Antibody Fv design against Nse1

The target was non-structural maintenance of chromosomes element 1 (Nse1) from Schizosaccharomyces pombe: MEKERQDGLSDKHKFILQYIMCRTAGVDNEQVRELVQEQYGETATVEDVINELNNSLHNFDFKIKRVQDQLDGRLTLHFQNLSGDPVSQMATPYPPVQIELMRKIIEWIMKCDDYQYSLTTLQIQKLSRKEMGLAPSVIESHLHTFERDGWLRQREGIWTFTNHALAELDAYLHNEYESNLYECNACREIVIAGYVCDCGYCLHVYCCKHLAHVNCINCNTPWANATVIGRW

The starting Fv, with its heavy chain (HC) and light chain (LC) each numbered sequentially, was: VH: QVQLQQSGPRLVRPSQTLSLTCAISGDSVSDDSVAWSWIRQSPSRGLEWLGRTYYRRKWYDDYAVSVKSRITVNPDTSRNQFTLQLNSVTPEDTALYYCARDQGIDAAFLYYFDYWGQGTLVTVSS VL: QSALTQPASVSGSPGQSITISCTGTSSDVGGYNFVSWYQQHPDKAPKVLLYEVSNRPSGVSSRFSGSKSGNTASLTISGLQAEDQADYHCSSYTTSSTYVFGGGTKLTVL

The predicted pose of the binder on its target:
């Protein structure tokens, strides 16, 4: 209705789509907002443009997902393929041994003890030696590759999923690791950095801070007493 | 362009169940970026949010405390609509009822009602 | 549920600026930036004017602006026009995934 052509996406919509697609590790929402305002005017919203793109993309099993960082709430936009095996699609450029290592790292992260959802470099080296027979130097090389390509991130040798990996793996993690998942009760997304109350109510770090509650709304127990999820 | 079209009876007797329907065009009831709300308006209470339903891998509902024991909001994906069911009504439930699209349901997204139905005045009286 | 407090009525002459207040608590208006404002003409559904305190959706005049200080949000209408005569409602998201509204303000254009 806003556009003279109603048989498909406008050239401006296609430009925005290409911008997002070319940035495989995700795009800052504010960068896309600025671009939308340049293309459509200062009153245009990124939300409307993304929703219109998603209506068209759905027919091809694609989607643009908005992802909130679990610690600071920063929004990024990620182009997703909804069909097929997400791990195989993530790992298409990798040799079979690296694909298998990625599957194992996903399993090891999801099955961590003590709600850590993260592994040290040493833990990965020990597990990969035990389960795959790989040398420590080979593991360091592969981890560097996964970090460079935006699948894993680390801080002081503690490795976990990036926001990009969480977006791409969303269906896979729900299907294969349902019993190991926590979901945020505020936003319904997977929690790898957050809090879980003894009653089971769970929030991301950012969601807990942003909602400004001292106590769990389900059981009134202080969040200060909740189990911490993740290492952040 | 999103449009919300309401239907349902305008008169309900006390103790009966109020049922209203909101048909959606230009969007899907299973759109996982929005939620679908019912809001009512009366001279004594002003605007009052009643509840919502939304899809995030499965269906979720949230209801206002004041009506939580009596309300159900149901999606119908085959007809692309959602319904309000309010049980055991009293004359205090007399109001102008609106359905609305809720743009954002978490801390990271915008929280406002961007599309509204035309409203249905429901009178509860014997 | 906590109600947000608005003045029952406000008036102004064409061309003037007016401000409508919306006062809540630290659990809604004071604690979050999720305040929205709606304009409602007689026999019409509300129409969103502002969201997230001060953002205007597409198609809303720049004469409408919003701000917040402490537990009070404000809607300012500059350059008042006859068609601005309507009811104005504020709302805020709260914890527990609920919404609260103010009691509404009737604006009269003199």
């Amino acid at each position: 209705m806003e556009k003279e052509r109603q048989d498909g996406l406008s050239d401006k919509h296609k430009f925005i789509l290409q911008y997002i697609m070319c940035r495989t590790a995700g795009v800052d929402n504010e960068q896309v907002r600025e671009l939308v305002q340049e293309q459509y005017g200062e009153t245009a919203t990124v939300e409307d443009v993304i929703n219109e793109l998603n209506n068209s993309l759905h027919n091809f099993d694609f989607k643009i997902k908005r992802v909130q960082d679990q610690l600071d709430g920063r929004l990024t936009l990620h182009f997703q393929n909804l069909s097929g095996d997400p791990v195989s699609q993530m790992a298409t450029p990798y040799p079979p041994v690296q694909i298998e290592l990625m599957r194992k790292i996903i399993e090891w992260i999801m099955k961590c003890d003590d709600y850590q959802y993260s592994l040290t470099t040493l833990q990965i080296q020990k597990l990969s030696r035990k389960e795959m027979g790989l040398a420590p130097s080979v593991i360091e090389s592969h981890l560097h590759t996964f970090e460079r390509d935006g699948w894993l991130r680390q801080r002081e040798g503690i490795w976990t999923f990036t926001n990009h990996a969480l977006a791409e793996l969303d269906a896979y993690l729900h299907n294969e690791y349902e019993s190991n998942l926590y979901e945020c009760n505020a936003c319904r997304e997977i929690v790898i950095a957050g809090y879980v109350c003894d009653c089971g109510y769970c929030l991301h770090v950012y969601c807990c801070k942003h909602l400004a509650h001292v106590n769990c709304i389900n059981c009134n127990t202080p969040w200060a007493n909740a189990t911490v999820i993740g290492r952040w | 362009q999103v449009q919300l079209q309401q239907s349902g009876p305008r008169l309900v007797r006390p103790s009966q169940t109020l049922s209203l329907t909101c048909a959606i065009s230009g969007d899907s009831v299973s759109d996982d970026s929005v939620a679908w709300s019912w809001i009512r308006q009366s001279p004594s209470r002003g605007l009052e949010w009643l509840g919502r339903t939304y899809y995030r891998r499965k269906w979720y509902d949230d209801y206002a405390v004041s009506v939580k024991s009596r309300i159900t909001v149901n999606p119908d994906t085959s007809r692309n609509q959602f319904t309000l069911q309010l049980n055991s009504v009293t004359p205090e439930d007399t109001a102008l009822y609106y359905c609305a699209r809720d743009q954002g349901i978490d801390a990271a997204f915008l929280y406002y009602f961007d599309y509204w139905g035309q409203g249905t005045l429901v009178t509860v009286s014997s | 549920q906590s109600a947000l407090t608005q003045p029952a009525s406000v008036s102004g002459s064409p061309g003037q600026s007016i401000t409508i207040s919306c006062t809540g608590t630290s659990s809604d208006v004071g604690g979050y930036n999720f305040v929205s404002w709606y304009q409602q003409h007689p026999d019409k559904a509300p129409k969103v004017l502002l969201y997230e305190v001060s953002n205007r959706p597409s198609g809303v005049s720049s004469r409408f602006s919003g701000s917040k200080s402490g537990n009070t949000a404000s809607l300012t209408i500059s350059g008042l026009q006859a068609e601005d005569q309507a009811d104005y409602h504020c709302s805020s998201y709260t914890t527990s995934s609920t919404y609260v509204f103010g009691g509404g303000t009737k604006l009269t254009v003199l």

All structures and binding effects described here were predicted by computer, and none was measured in a laboratory.

The first variant combined HC S28->R and HC V34->Y in CDR-H1, where neither original residue had a lasting contact with the target. Our model estimated that the pair boosted binding. HC R28 lay against target H58, HC Y34 found no steady partner, and HC R56 gained a salt bridge to target E189. Arginine's longer reach may have helped, although the replacements were not tested separately. This variant became the current lead.

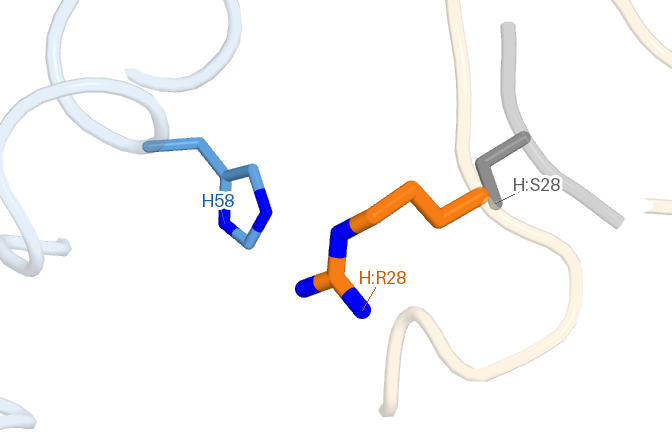
HC S28->R beside target H58, with the old side chain in gray, the new one in orange and the target residue in blue. Throughout, dashed lines are the polar contacts of just the one model drawn; the description keeps to bonds found in a majority of the models.

HC R28->S then removed the arginine touching target H58, while HC D61->N changed a CDR-H2 residue with no target partner. Swapped into the current lead, the two were predicted to impair binding and were dropped. The H58 contact disappeared, as did the packing of HC R56 against target R188, though contacts appeared with target N51, R66 and E183. Serine was probably too short to reach H58, but HC N61 may have shared the blame.

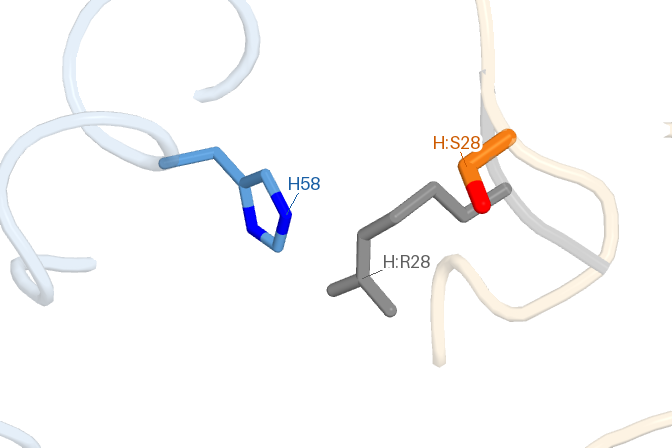
HC R28->S beside target H58.

HC D106->A replaced a CDR-H3 aspartate that formed a salt bridge with target R66. When introduced alone, it had essentially no effect on predicted binding and was set aside. Alanine held no contact, and HC F109 lost its hold on target C187. The salt bridge apparently added little, perhaps because pairing charges barely repaid the cost of stripping away their water.

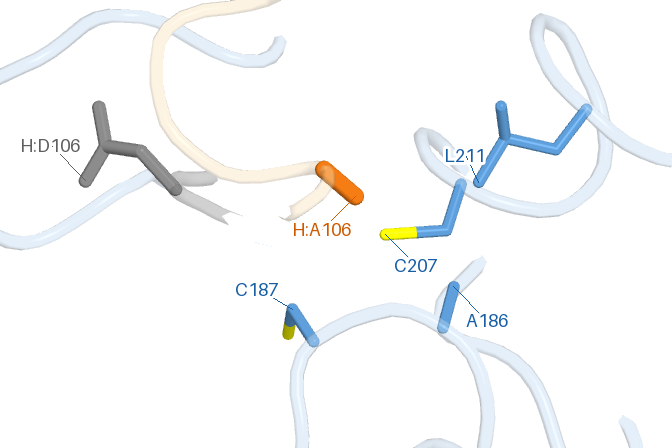
HC D106->A, with the old binder overlaid on the new pose, near target A186, C187, C207 and L211.

The next variant paired HC R57->S with HC D106->T. The CDR-H2 arginine had formed a salt bridge with target D170 and had hydrogen-bonded and packed with target H174, while the aspartate had paired with target R66. Against the current lead, the variant was a predicted tie and was not kept. HC S57 hydrogen-bonded to D170 and still lay against H174, suggesting that a small polar residue could cover part of arginine's role. HC T106 had no stable partner, and the bridge from HC R56 to target E189 was lost.

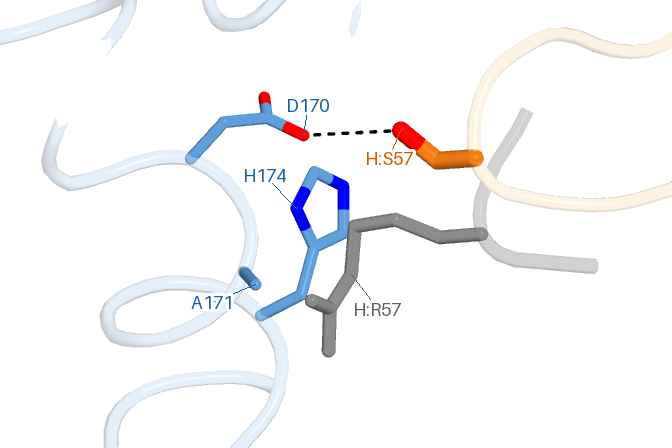
HC R57->S with target D170, A171 and H174.

HC R28->D, HC D106->Y and LC R56->N came together. The old HC residues had touched target H58 and R66 respectively, whereas the CDR-L2 arginine had no regular contact. Our model estimated that binding hardly changed, so the current lead stood. HC D28 only grazed target N55, but HC Y106 hydrogen-bonded to target R66 and packed against it and target L75. The aromatic ring may have offset the loss at HC 28, although several other contacts also shifted.

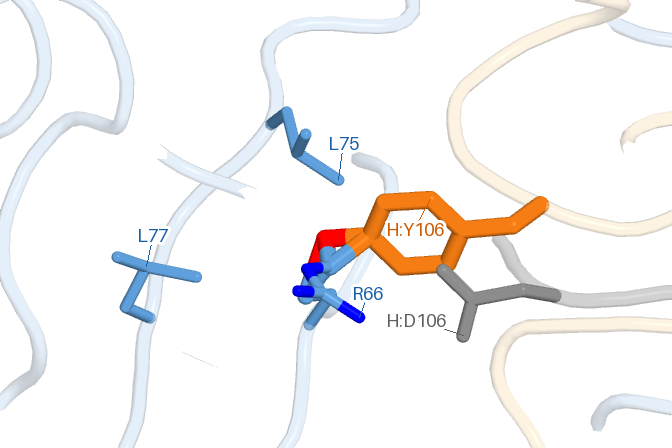
HC D106->Y with target R66, L75 and L77.

Another variant combined HC R57->V, HC F109->L and LC Y93->W. HC R57 had engaged target D170 and H174, HC F109 in CDR-H3 had rested against target Q68, C187 and C207, and LC Y93 in CDR-L3 had met target L211. Swapped into the current lead, the set severely impaired predicted binding and was discarded. The model could not place this Fv reliably, so no new contacts could be read. Losing polar bonds, removing a ring or crowding the site with tryptophan could each have contributed.

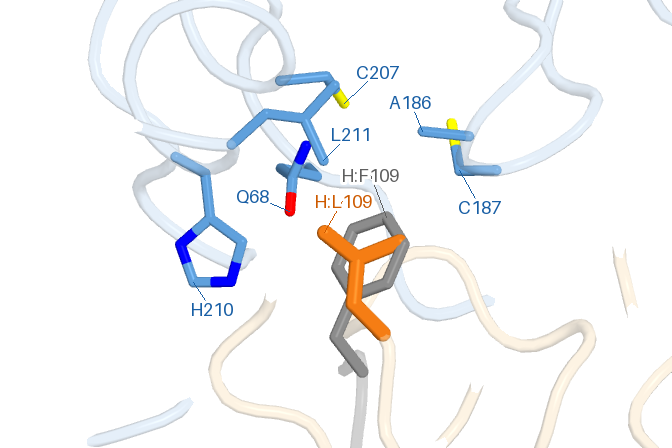
HC F109->L with target Q68, A186, C187, C207, H210 and L211.

HC S33->E and HC S37->N in CDR-H1 were then tried with HC D106->A and, in CDR-L1, LC S36->N. Of the old residues, only HC D106 had a steady partner, target R66. When introduced together, they improved predicted binding, and the variant became the current lead. HC E33 formed salt bridges with target K63 and R66 and hydrogen-bonded to the R66 backbone. HC A106 brushed target R66 and Q68, neither asparagine engaged the target, and HC Y115 gained a hydrogen bond to target D48. Since the alanine alone had been neutral, a better-placed acid facing this basic patch was a plausible, though unisolated, cause.

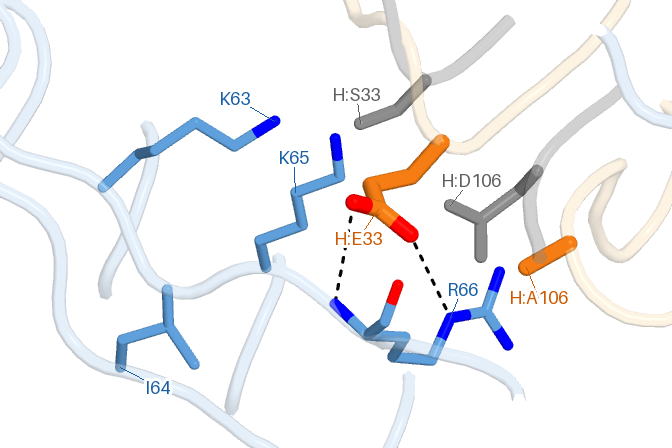
HC S33->E and HC D106->A with target K63, I64, K65 and R66.

HC Q103->R changed a CDR-H3 glutamine that lightly touched target E47 and R66. Against the current lead, it tied on computed binding and was left out. The arginine formed a salt bridge with E47 but also approached target R33 and R66, so repulsion between positive charges may have cancelled the attraction.

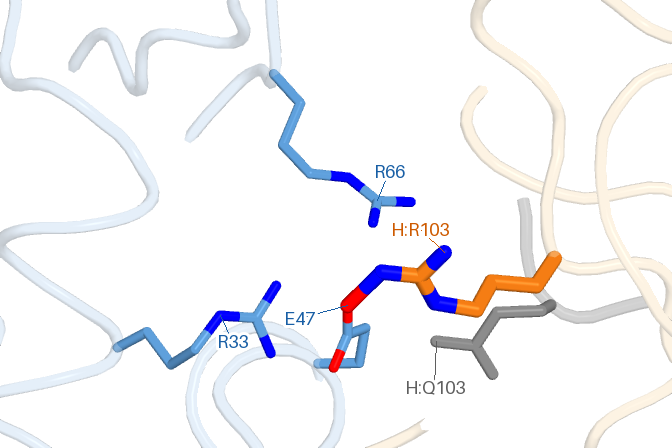
HC Q103->R with target R33, E47 and R66.

HC D31->S, HC A107->P and LC R56->K followed. HC D31 in CDR-H1 had just reached target N51, HC A107 in CDR-H3 had grazed target Q68, and LC R56 had no partner. Our model estimated that the set left binding about the same, and it was not adopted. HC S31 hydrogen-bonded to N51, and HC P107 packed against target R66 and L75. Hydrogen bonds were lost from the HC G26 backbone to target N51 and N55 and from HC Y115 to target D48, possibly balancing those gains.

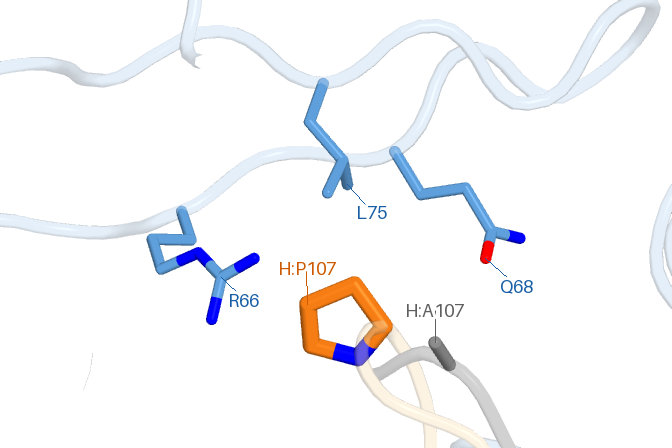
HC A107->P with target R66, Q68 and L75.

HC A107->P was also paired with the reversion HC N37->S, replacing the alanine near target Q68 and an asparagine with no lasting contact. Swapped into the current lead, the pair slightly boosted predicted binding, and both were carried forward. Proline again settled against target R66 and L75, while HC A106 packed against target C187 and HC R56 hydrogen-bonded to that residue's backbone. The proline ring may have added nonpolar contact and stiffened the loop, but the earlier tie suggested that any benefit was small and depended on the accompanying replacements.

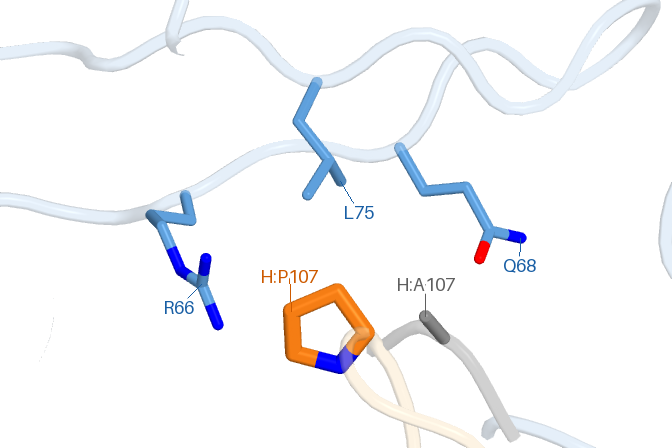
HC A107->P beside target R66, Q68 and L75.

HC A108->S added a hydroxyl at a CDR-H3 position with no steady target contact. When introduced into the current lead, it had no clear effect on modelled binding and was not retained. Serine found no partner either, which probably explained the indifference.

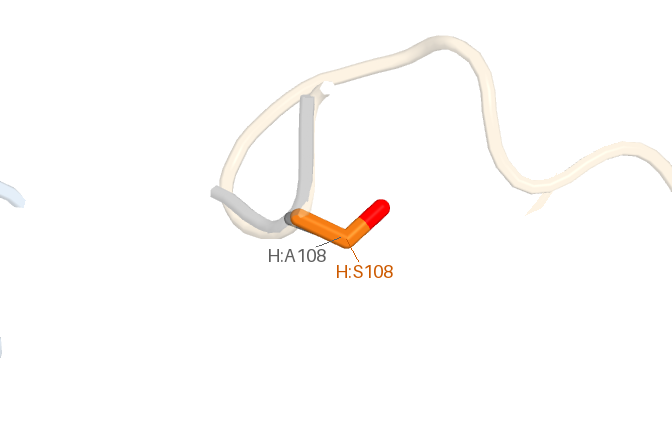
HC A108->S, with no target residue close enough to draw.

HC A106->V, HC P107->G and LC N36->S were tested together. HC A106 had rested on target C187 and HC P107 on target R66 and L75, while LC N36 had no partner. Against the current lead, the variant was predicted to lose on binding and was rejected. Valine only skimmed C187, glycine only skimmed target Q68 and L75, and HC R56 lost its bond to the C187 backbone. A more flexible, less snug CDR-H3 was a likely reason, though an indirect effect of the LC reversion remained possible.

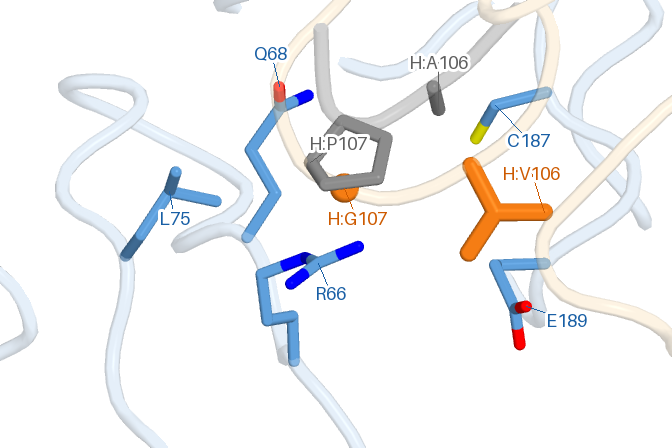
HC P107->G and HC A106->V with target R66, Q68, L75, C187 and E189.

HC E33->W replaced the glutamate paired with target R66. Our model estimated that binding stayed about level, so the glutamate remained. Tryptophan spread across target E47, I50, R66 and L77, suggesting that broad packing could stand in for the salt bridge.

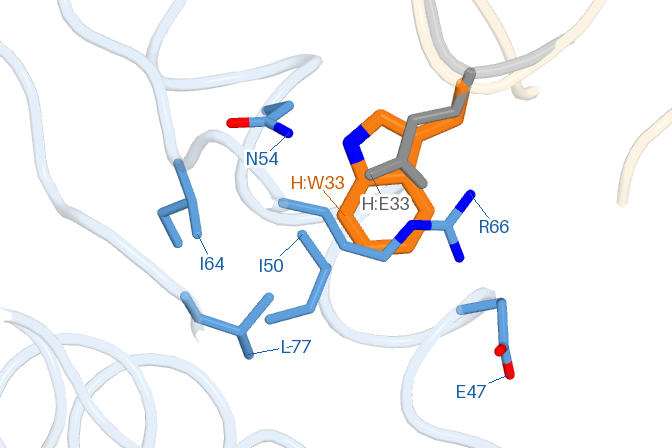
HC E33->W with target E47, I50, N54, I64, R66 and L77.

HC A108->S was combined with LC R56->K, both at positions without a stable target contact. Swapped into the current lead, they did not appreciably alter predicted binding and were not kept. Neither new residue engaged the target, consistent with both positions contributing little.

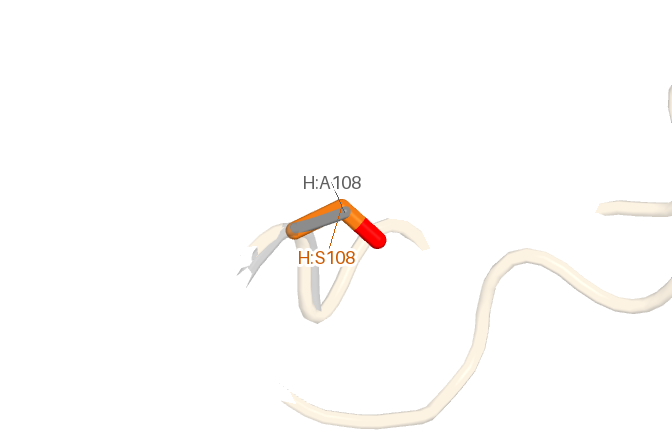
HC A108->S, with no target residue within drawing range.

The best design carried HC S28->R, S33->E, V34->Y, D106->A and A107->P, together with LC S36->N. It was predicted to bind far better than the starting Fv, with moderate confidence in the modelled interface. Its sequence was: VH: QVQLQQSGPRLVRPSQTLSLTCAISGDRVSDDEYAWSWIRQSPSRGLEWLGRTYYRRKWYDDYAVSVKSRITVNPDTSRNQFTLQLNSVTPEDTALYYCARDQGIAPAFLYYFDYWGQGTLVTVSS VL: QSALTQPASVSGSPGQSITISCTGTSSDVGGYNFVNWYQQHPDKAPKVLLYEVSNRPSGVSSRFSGSKSGNTASLTISGLQAEDQADYHCSSYTTSSTYVFGGGTKLTVL

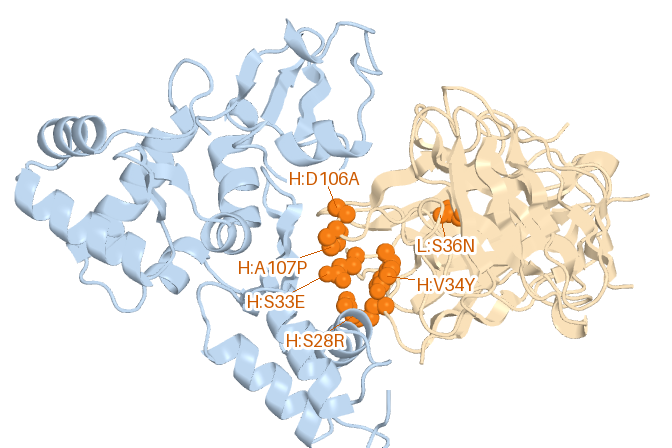
The whole final complex, with the target in pale blue, the binder in pale orange and side chains that differ from the start as orange spheres.

Overall, the predictions favored a CDR-H1 with a long side chain at HC 28 reaching target N55 and H58, and acids at HC 32 and 33 facing target K63 and R66, although tryptophan served about equally at HC 33. In CDR-H3 they leaned toward alanine at HC 106 against target C187 and proline at HC 107 against target R66 and L75, with no need for an acid at HC 106.

The rest of the modelled interface relied on original residues. HC Y54, R56 and Y60 surrounded target R188, and HC R56 and R57 met the acidic group of target D170, E183 and E189, though polar serine was tolerated at HC 57. Aromatic HC F109, HC Y111, LC Y32 and LC F34 covered target C207, H210 and L211. The predictions disfavored changing HC R57, HC F109 and LC Y93 together, and also variants that returned HC 28 to serine or put valine and glycine at HC 106 and 107, though each warning came from combined replacements. They showed no gain from arginine at HC 103 or from the replacements tried at HC 108 and LC 56.